The target is a thioesterase from Alphaproteobacteria.

Target sequence: MTRHPPGKRADYRWFHTITTRWMDNDVFAHVNNVNYFSYFDTAVTLYEMTEQVVGLLEGPVHCVVAEVACRYHASLAFPDVVHVGIRVASIGRSSVRYEIGVFRNDEDVASAEGHFVHVFVERGAQKPVRIPDDARAKLERIAATGDLLKDQ

Starting binder: GSYTLKERDGVYRVIFYDDDGEIIARFRYDVAENTGFLRFAFGRSFSDLTDDDYALVLRLIRQ

In silico complex, binder last:
Amino acid sequence: MTRHPPGKRADYRWFHTITTRWMDNDVFAHVNNVNYFSYFDTAVTLYEMTEQVVGLLEGPVHCVVAEVACRYHASLAFPDVVHVGIRVASIGRSSVRYEIGVFRNDEDVASAEGHFVHVFVERGAQKPVRIPDDARAKLERIAATGDLLKDQ
Amino acid sequence: GSYTLKERDGVYRVIFYDDDGEIIARFRYDVAENTGFLRFAFGRSFSDLTDDDYALVLRLIRQ
């Protein structure tokens, strides 16, 4: 069995656009797959900063990455424009699982898809803590509709 | 740091270690599914991996 079919742009709730650089390509002129992990990290971090889910450099709570997964469907190459869409798949006590889709140029079907898990921790001790209520409310705004209705 | 690498039936598994021998992250790449999975040990992140670690990941994906 193959994995789920590639996601579509409309499945995602928040987007960030990254332009590729010639220096991102490997020796075969394709964006290497390690850069996809960096695209995921960038989009999630920027979402969290932009929506003030956590303070990047200050505040008592921040996020650490626990897990990243990526399935690759199509190659990216300079000068492709990369659109990274995210949605929240689940919210636990101290963790959030984002689902990520990477879209090339104006294509509606994902070139790569995966997930990214952040854990909320105390900034000093790095101990997991309960997601603050205001952060949880913000994360819920970009939840996948189907996940909110998971009994269906 | 250092690493271990195993391959079985087209699935590569890497464990990355820091200079003290503590695990930084585990990486798995399935060639048939073209799927990479990276899990960090608690308190670790992308900044703990070296350029050589990334070079190894790239080599496994592009083989």

All structures and binding effects here are computed, not measured, and may be mistaken.

## F37→I

Problem: Binder F37, on strand 4, rests against target E67, A69 and H115. After F37→I, how well does the mutant bind?

Solution: It is predicted to bind about as well as the starting design, which remains the parent, the best design so far. Isoleucine still touches E67 and A69 but loses H115, so that contact seems dispensable.

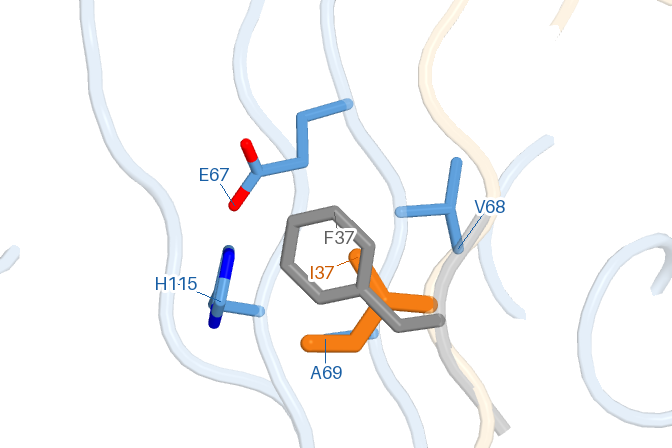
F37→I, with the old side chain in gray, the new one in orange and target E67, V68, A69 and H115 in blue. Dashes in these pictures mark polar contacts in a single prediction; the text goes by what most predictions agree on, which may be fewer bonds.

## F40→L

Problem: Binder F40, on strand 4, lies against target V65 and pairs its backbone with A66. How does F40→L alter recognition of the target?

Solution: Predicted recognition worsens, so the parent stays. The mutant cannot be placed reliably, but leucine may cover V65 less well than a flat ring does.

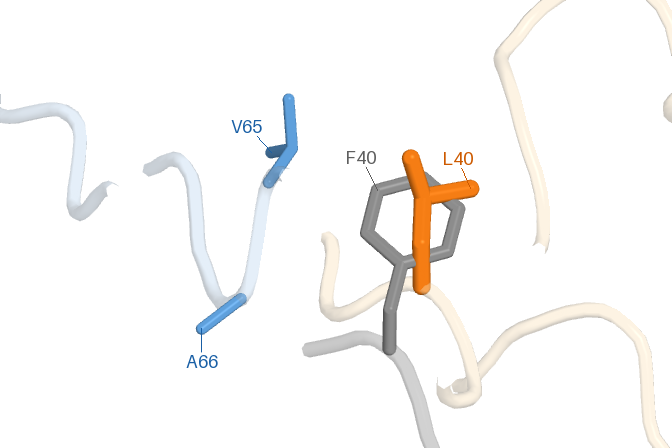
F40→L beside target V65 and A66.

## N34→I

Problem: Binder N34, on strand 4, touches target Y72 and hydrogen-bonds to its backbone through both main chain and side chain. Does N34→I improve binding?

Solution: No, predicted binding is far worse, and the edit is dropped. No dependable pose emerges. Isoleucine's side chain cannot form hydrogen bonds, which probably loosens this end of the strand pairing.

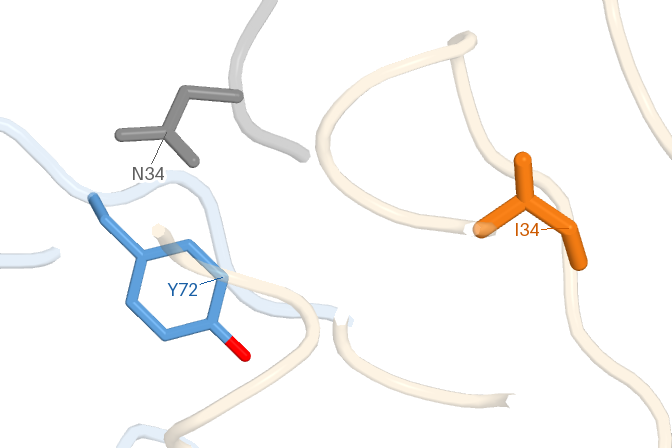
N34→I laid onto the parent's pose, beside target Y72.

## F27→K

Problem: Binder F27, on strand 3, meets the target's F37. If F27→K is introduced, what happens to binding?

Solution: Predicted binding falls sharply, and the parent is kept. The new contacts are uncertain, but pressing a charge against an aromatic patch is likely to be costly.

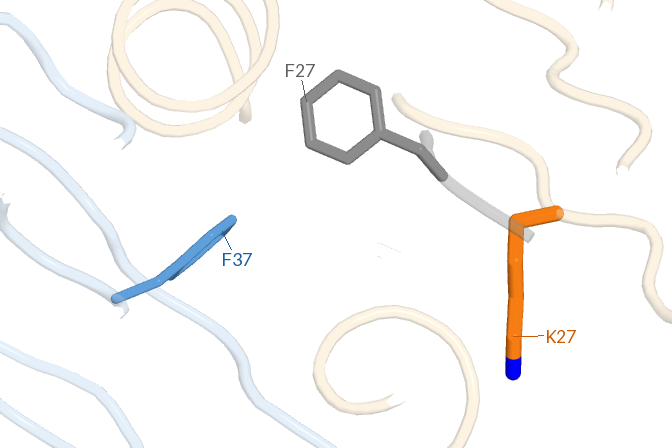
F27→K laid onto the parent's pose, beside target F37.

## L38→K

Problem: Binder L38, on strand 4, also touches target F37, and pairs its backbone with V68. After L38→K, how well does the mutant bind?

Solution: It is expected to bind far less well than the parent, which stays. There is no trustworthy model of the complex, though lysine would presumably have to shed water to enter this nonpolar site.

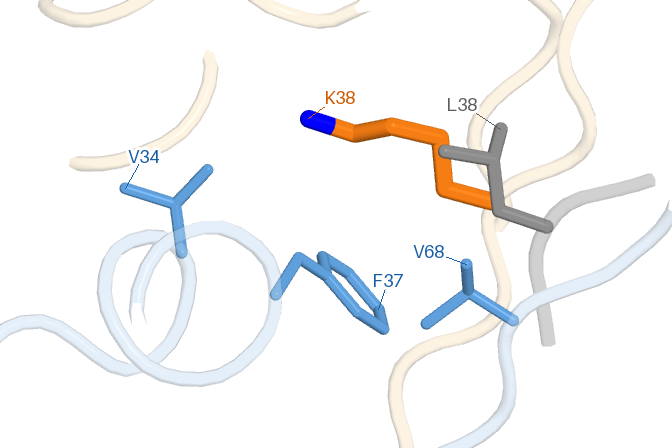
L38→K among target V34, F37 and V68.

## E33→Q

Problem: Binder E33, in a loop, makes a salt bridge and a backbone hydrogen bond with target R71. How does E33→Q alter recognition?

Solution: Predicted recognition is essentially unchanged, and the parent stays. Q33 only grazes target T2 and R71, and binder R62 loses its hydrogen bond to target H30. The salt bridge appears to add little, perhaps because water competes for it.

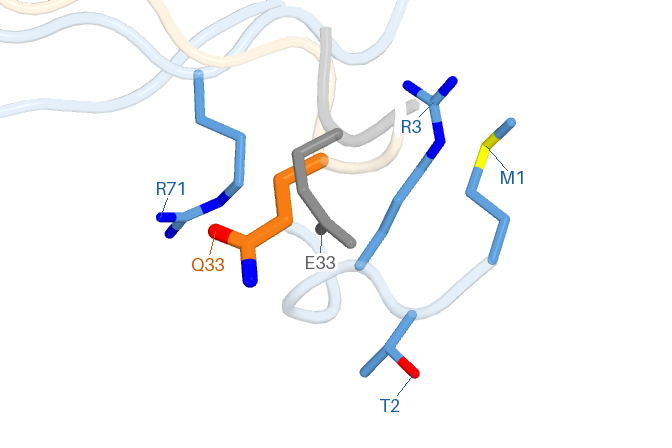
E33→Q with target M1, T2, R3 and R71.

## F40→V

Problem: Binder F40 covers target V65 beside its backbone link to A66. Does F40→V improve binding?

Solution: No, modelled binding is worse, so F40 stays. The mutant's pose is uncertain. Valine generally suits strands, which suggests that the trouble lies in losing the ring's reach and shape.

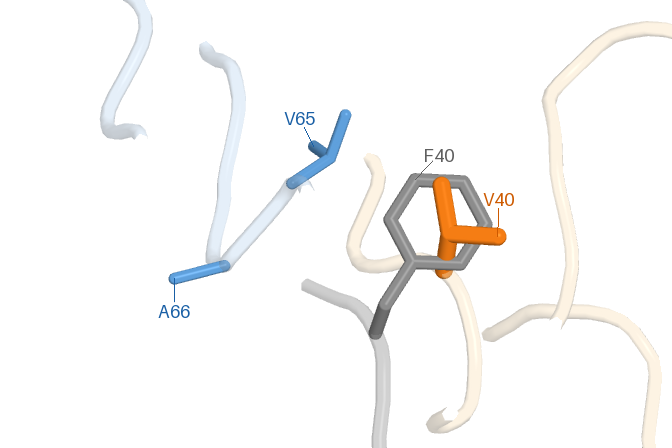
F40→V beside target V65 and A66.

## F46→R

Problem: Binder F46 reaches from a loop to target F37, D41, V65 and V68. What happens to binding with F46→R?

Solution: Predicted binding decreases, and the edit is set aside. No reliable structure shows where arginine goes. It could in principle pair with D41, but the mostly nonpolar pocket probably prefers phenylalanine.

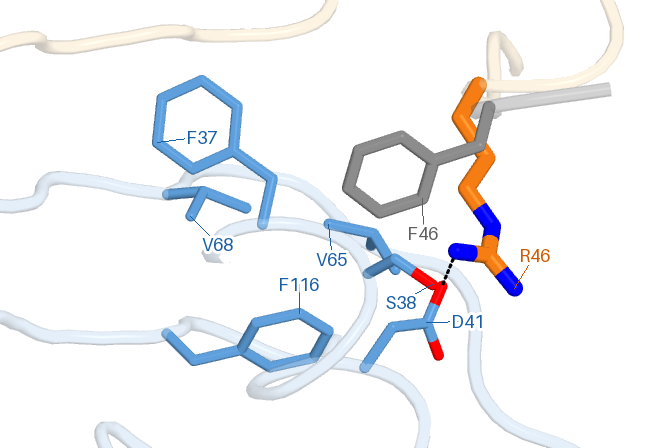
F46→R among target F37, D41, V65, V68 and F116.

## G36→A

Problem: Binder G36, on strand 4, meets the target only through backbone pairing with C70. After G36→A, how well does the mutant bind?

Solution: It is predicted to bind better and becomes the parent. Alanine keeps the pairing and touches target F37 and Y72. Elsewhere, binder L58 gains contact with target V34, while binder R62 loses its bond to target H30. The methyl group may fill a small gap and steady the strand.

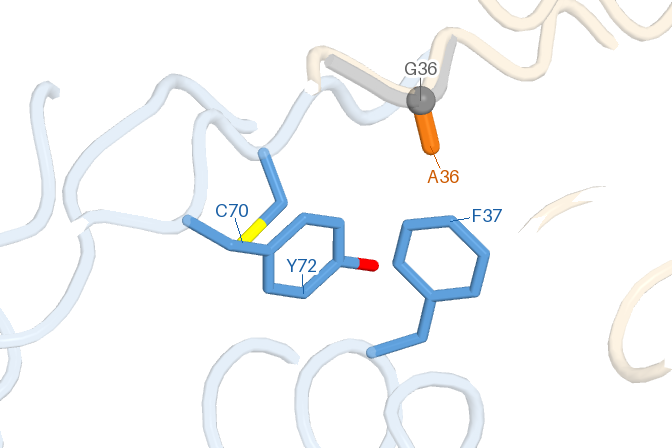
G36→A with target F37, C70 and Y72.

## A36→F

Problem: Binder A36 now sits against target F37 and Y72 while pairing with C70. How does A36→F alter recognition?

Solution: Computed recognition worsens, so alanine stays. The pairing holds, and the ring touches target V68, C70 and Y72 but not F37. Binder E33 gains a backbone hydrogen bond to target R71, yet binder F42 loses target Q126, and binder F46 loses target D41 and V68. The ring seems large enough to displace other contacts.

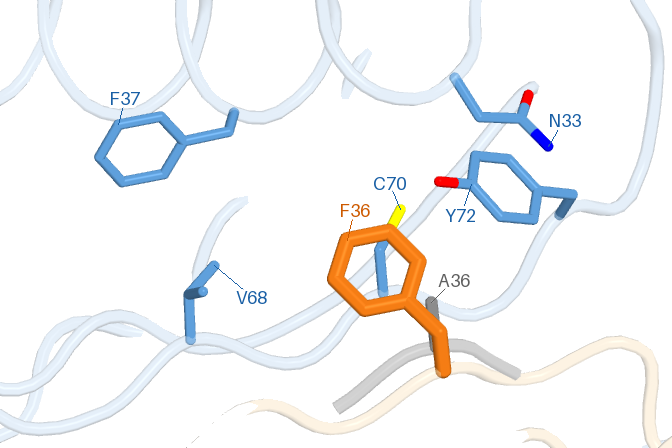
A36→F among target N33, F37, V68, C70 and Y72.

## F37→S

Problem: Binder F37 still lies across target E67, A69 and H115. Does F37→S improve binding?

Solution: Yes, predicted binding improves, and serine joins A36 in the parent. It touches only A69, so contacts alone do not explain the gain. Since isoleucine is neutral in the earlier parent, a small polar group may suit the surroundings of charged E67 better than either hydrophobic side chain.

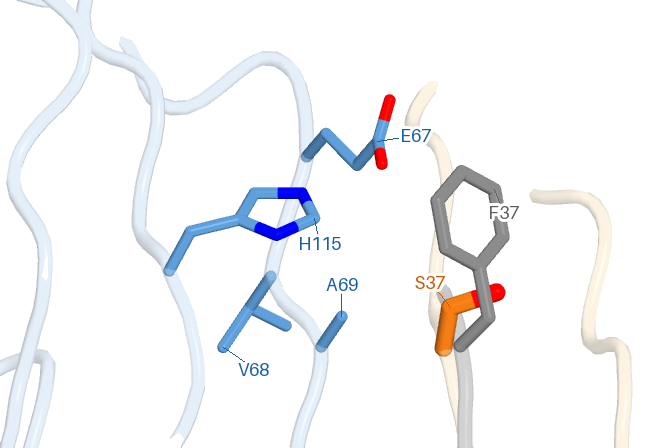
F37→S with target E67, V68, A69 and H115.

## L38→V

Problem: In this parent, binder L38 nestles against target F37 and V68 and pairs with the V68 backbone. If L38→V is introduced, what happens to binding?

Solution: Predicted binding decreases, and leucine is retained. Valine keeps the same partners, but binder F46 loses target D41, V65 and F116. The shorter side chain may shift how the binder sits, unseating that ring.

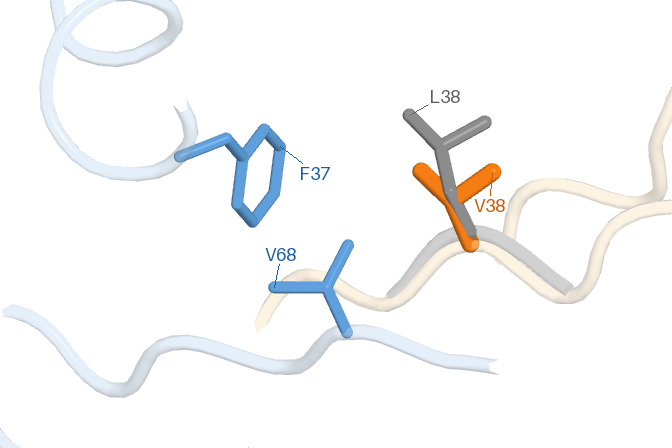
L38→V beside target F37 and V68.

## E33→M

Problem: Binder E33 holds target R71 by a salt bridge and a backbone hydrogen bond. After E33→M, how well does the mutant bind?

Solution: It is expected to bind about as well as the parent, which stays. Methionine keeps only the backbone bond, again suggesting that the charge matters little.

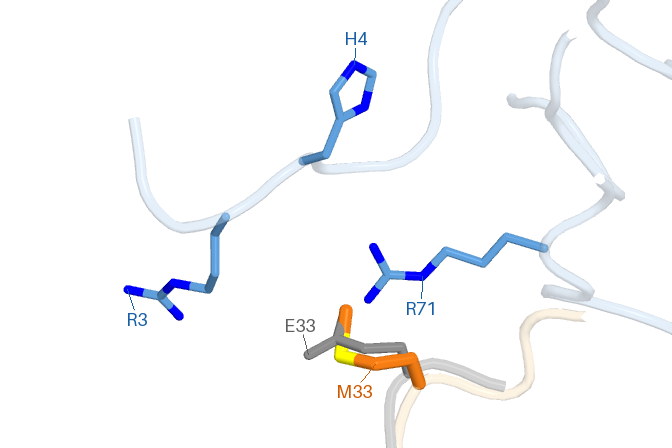
E33→M with target R3, H4 and R71.

## F40→Y

Problem: Binder F40 contacts target V65 and pairs with A66. How does F40→Y, which adds a hydroxyl, alter recognition?

Solution: Predicted recognition worsens, and the parent is kept. Tyrosine preserves both interactions, but binder F46 loses target V65. The hydroxyl may disturb nearby packing, so an aromatic ring alone seems insufficient.

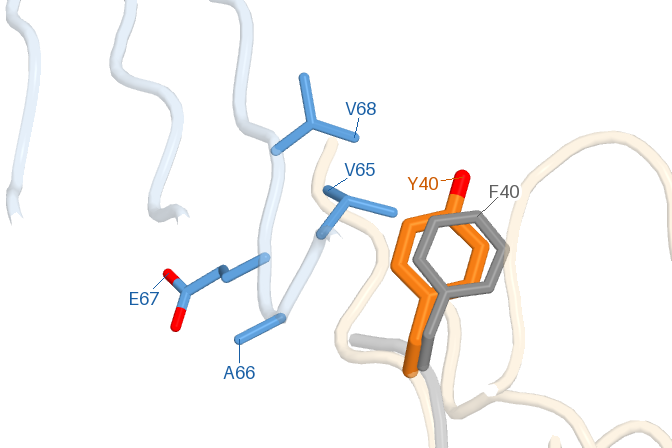
F40→Y with target V65, A66, E67 and V68.

## R62→L

Problem: Binder R62, on the helix, only brushes target F28 in this parent. Does R62→L improve binding?

Solution: No, the predicted effect is roughly neutral, and arginine stays. Leucine makes glancing contact with target D26 and N33, so probably neither side chain contributes much here.

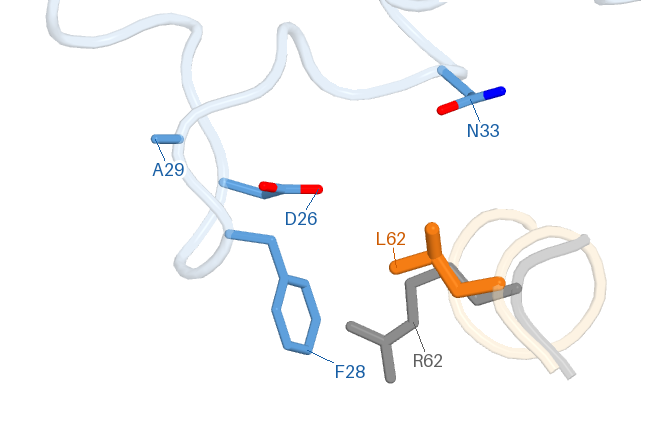
R62→L near target D26, F28, A29 and N33.

## L58→E

Problem: Binder L58, on the helix, leans on target N32. What happens to binding with L58→E?

Solution: Predicted binding increases, and the edit is kept. Glutamate touches target N32 and N33, and hydrogen-bonds to the N33 side chain and the backbones of N33 and V34. It may cap the start of the target's helix, apparently outweighing repulsion from nearby target D26.

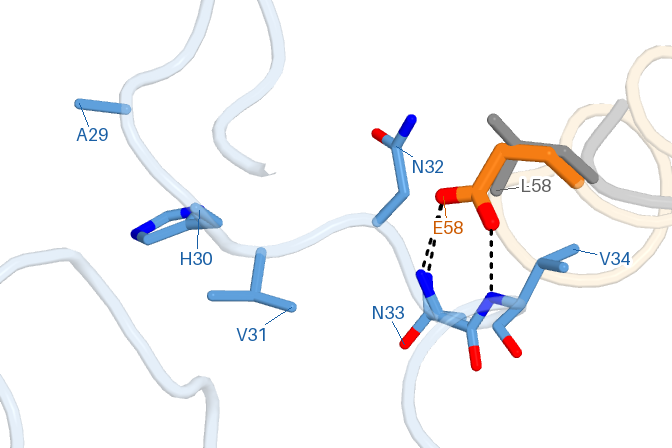
L58→E with target H30, V31, N32, N33 and V34.

## What the target wants

The best design carries G36→A, F37→S and L58→E. It is predicted to bind far better than the start, with a confidently modelled interface.

Final binder: GSYTLKERDGVYRVIFYDDDGEIIARFRYDVAENTASLRFAFGRSFSDLTDDDYALVERLIRQ

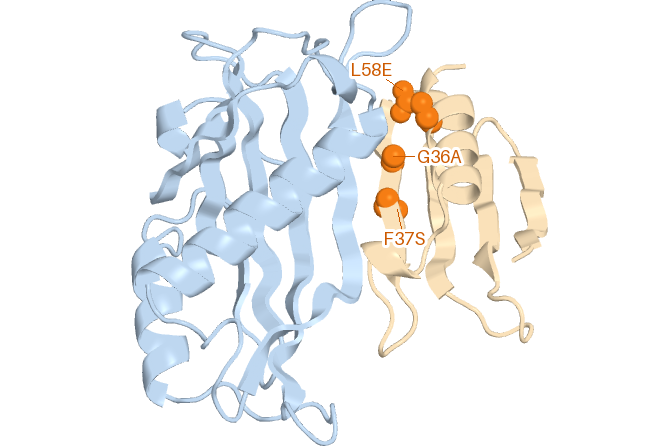
The final complex, with the target in pale blue, the binder in pale orange and the side chains that differ from the start as orange spheres.

The predictions favor a binder strand whose positions 34, 36, 38 and 40 pair with the backbones of target Y72, C70, V68 and A66. Among the residues tried, they prefer hydrogen-bonding asparagine at 34, compact alanine at 36, leucine at 38 and phenylalanine at 40. Binder F27 and F46 complete the nonpolar cover over target F37, V65 and V68. Polar side chains are favored at two further binder positions: a small serine at 37, and a glutamate at 58 that can accept hydrogen bonds from the target's backbone.

The predictions disfavor positive charge at binder positions 27, 38 and 46, isoleucine at 34, a bulky ring at 36, a shorter chain at 38, and either losing the ring or adding a hydroxyl at 40. Binder positions 33 and 62 tolerate the edits tried but show no predicted gain.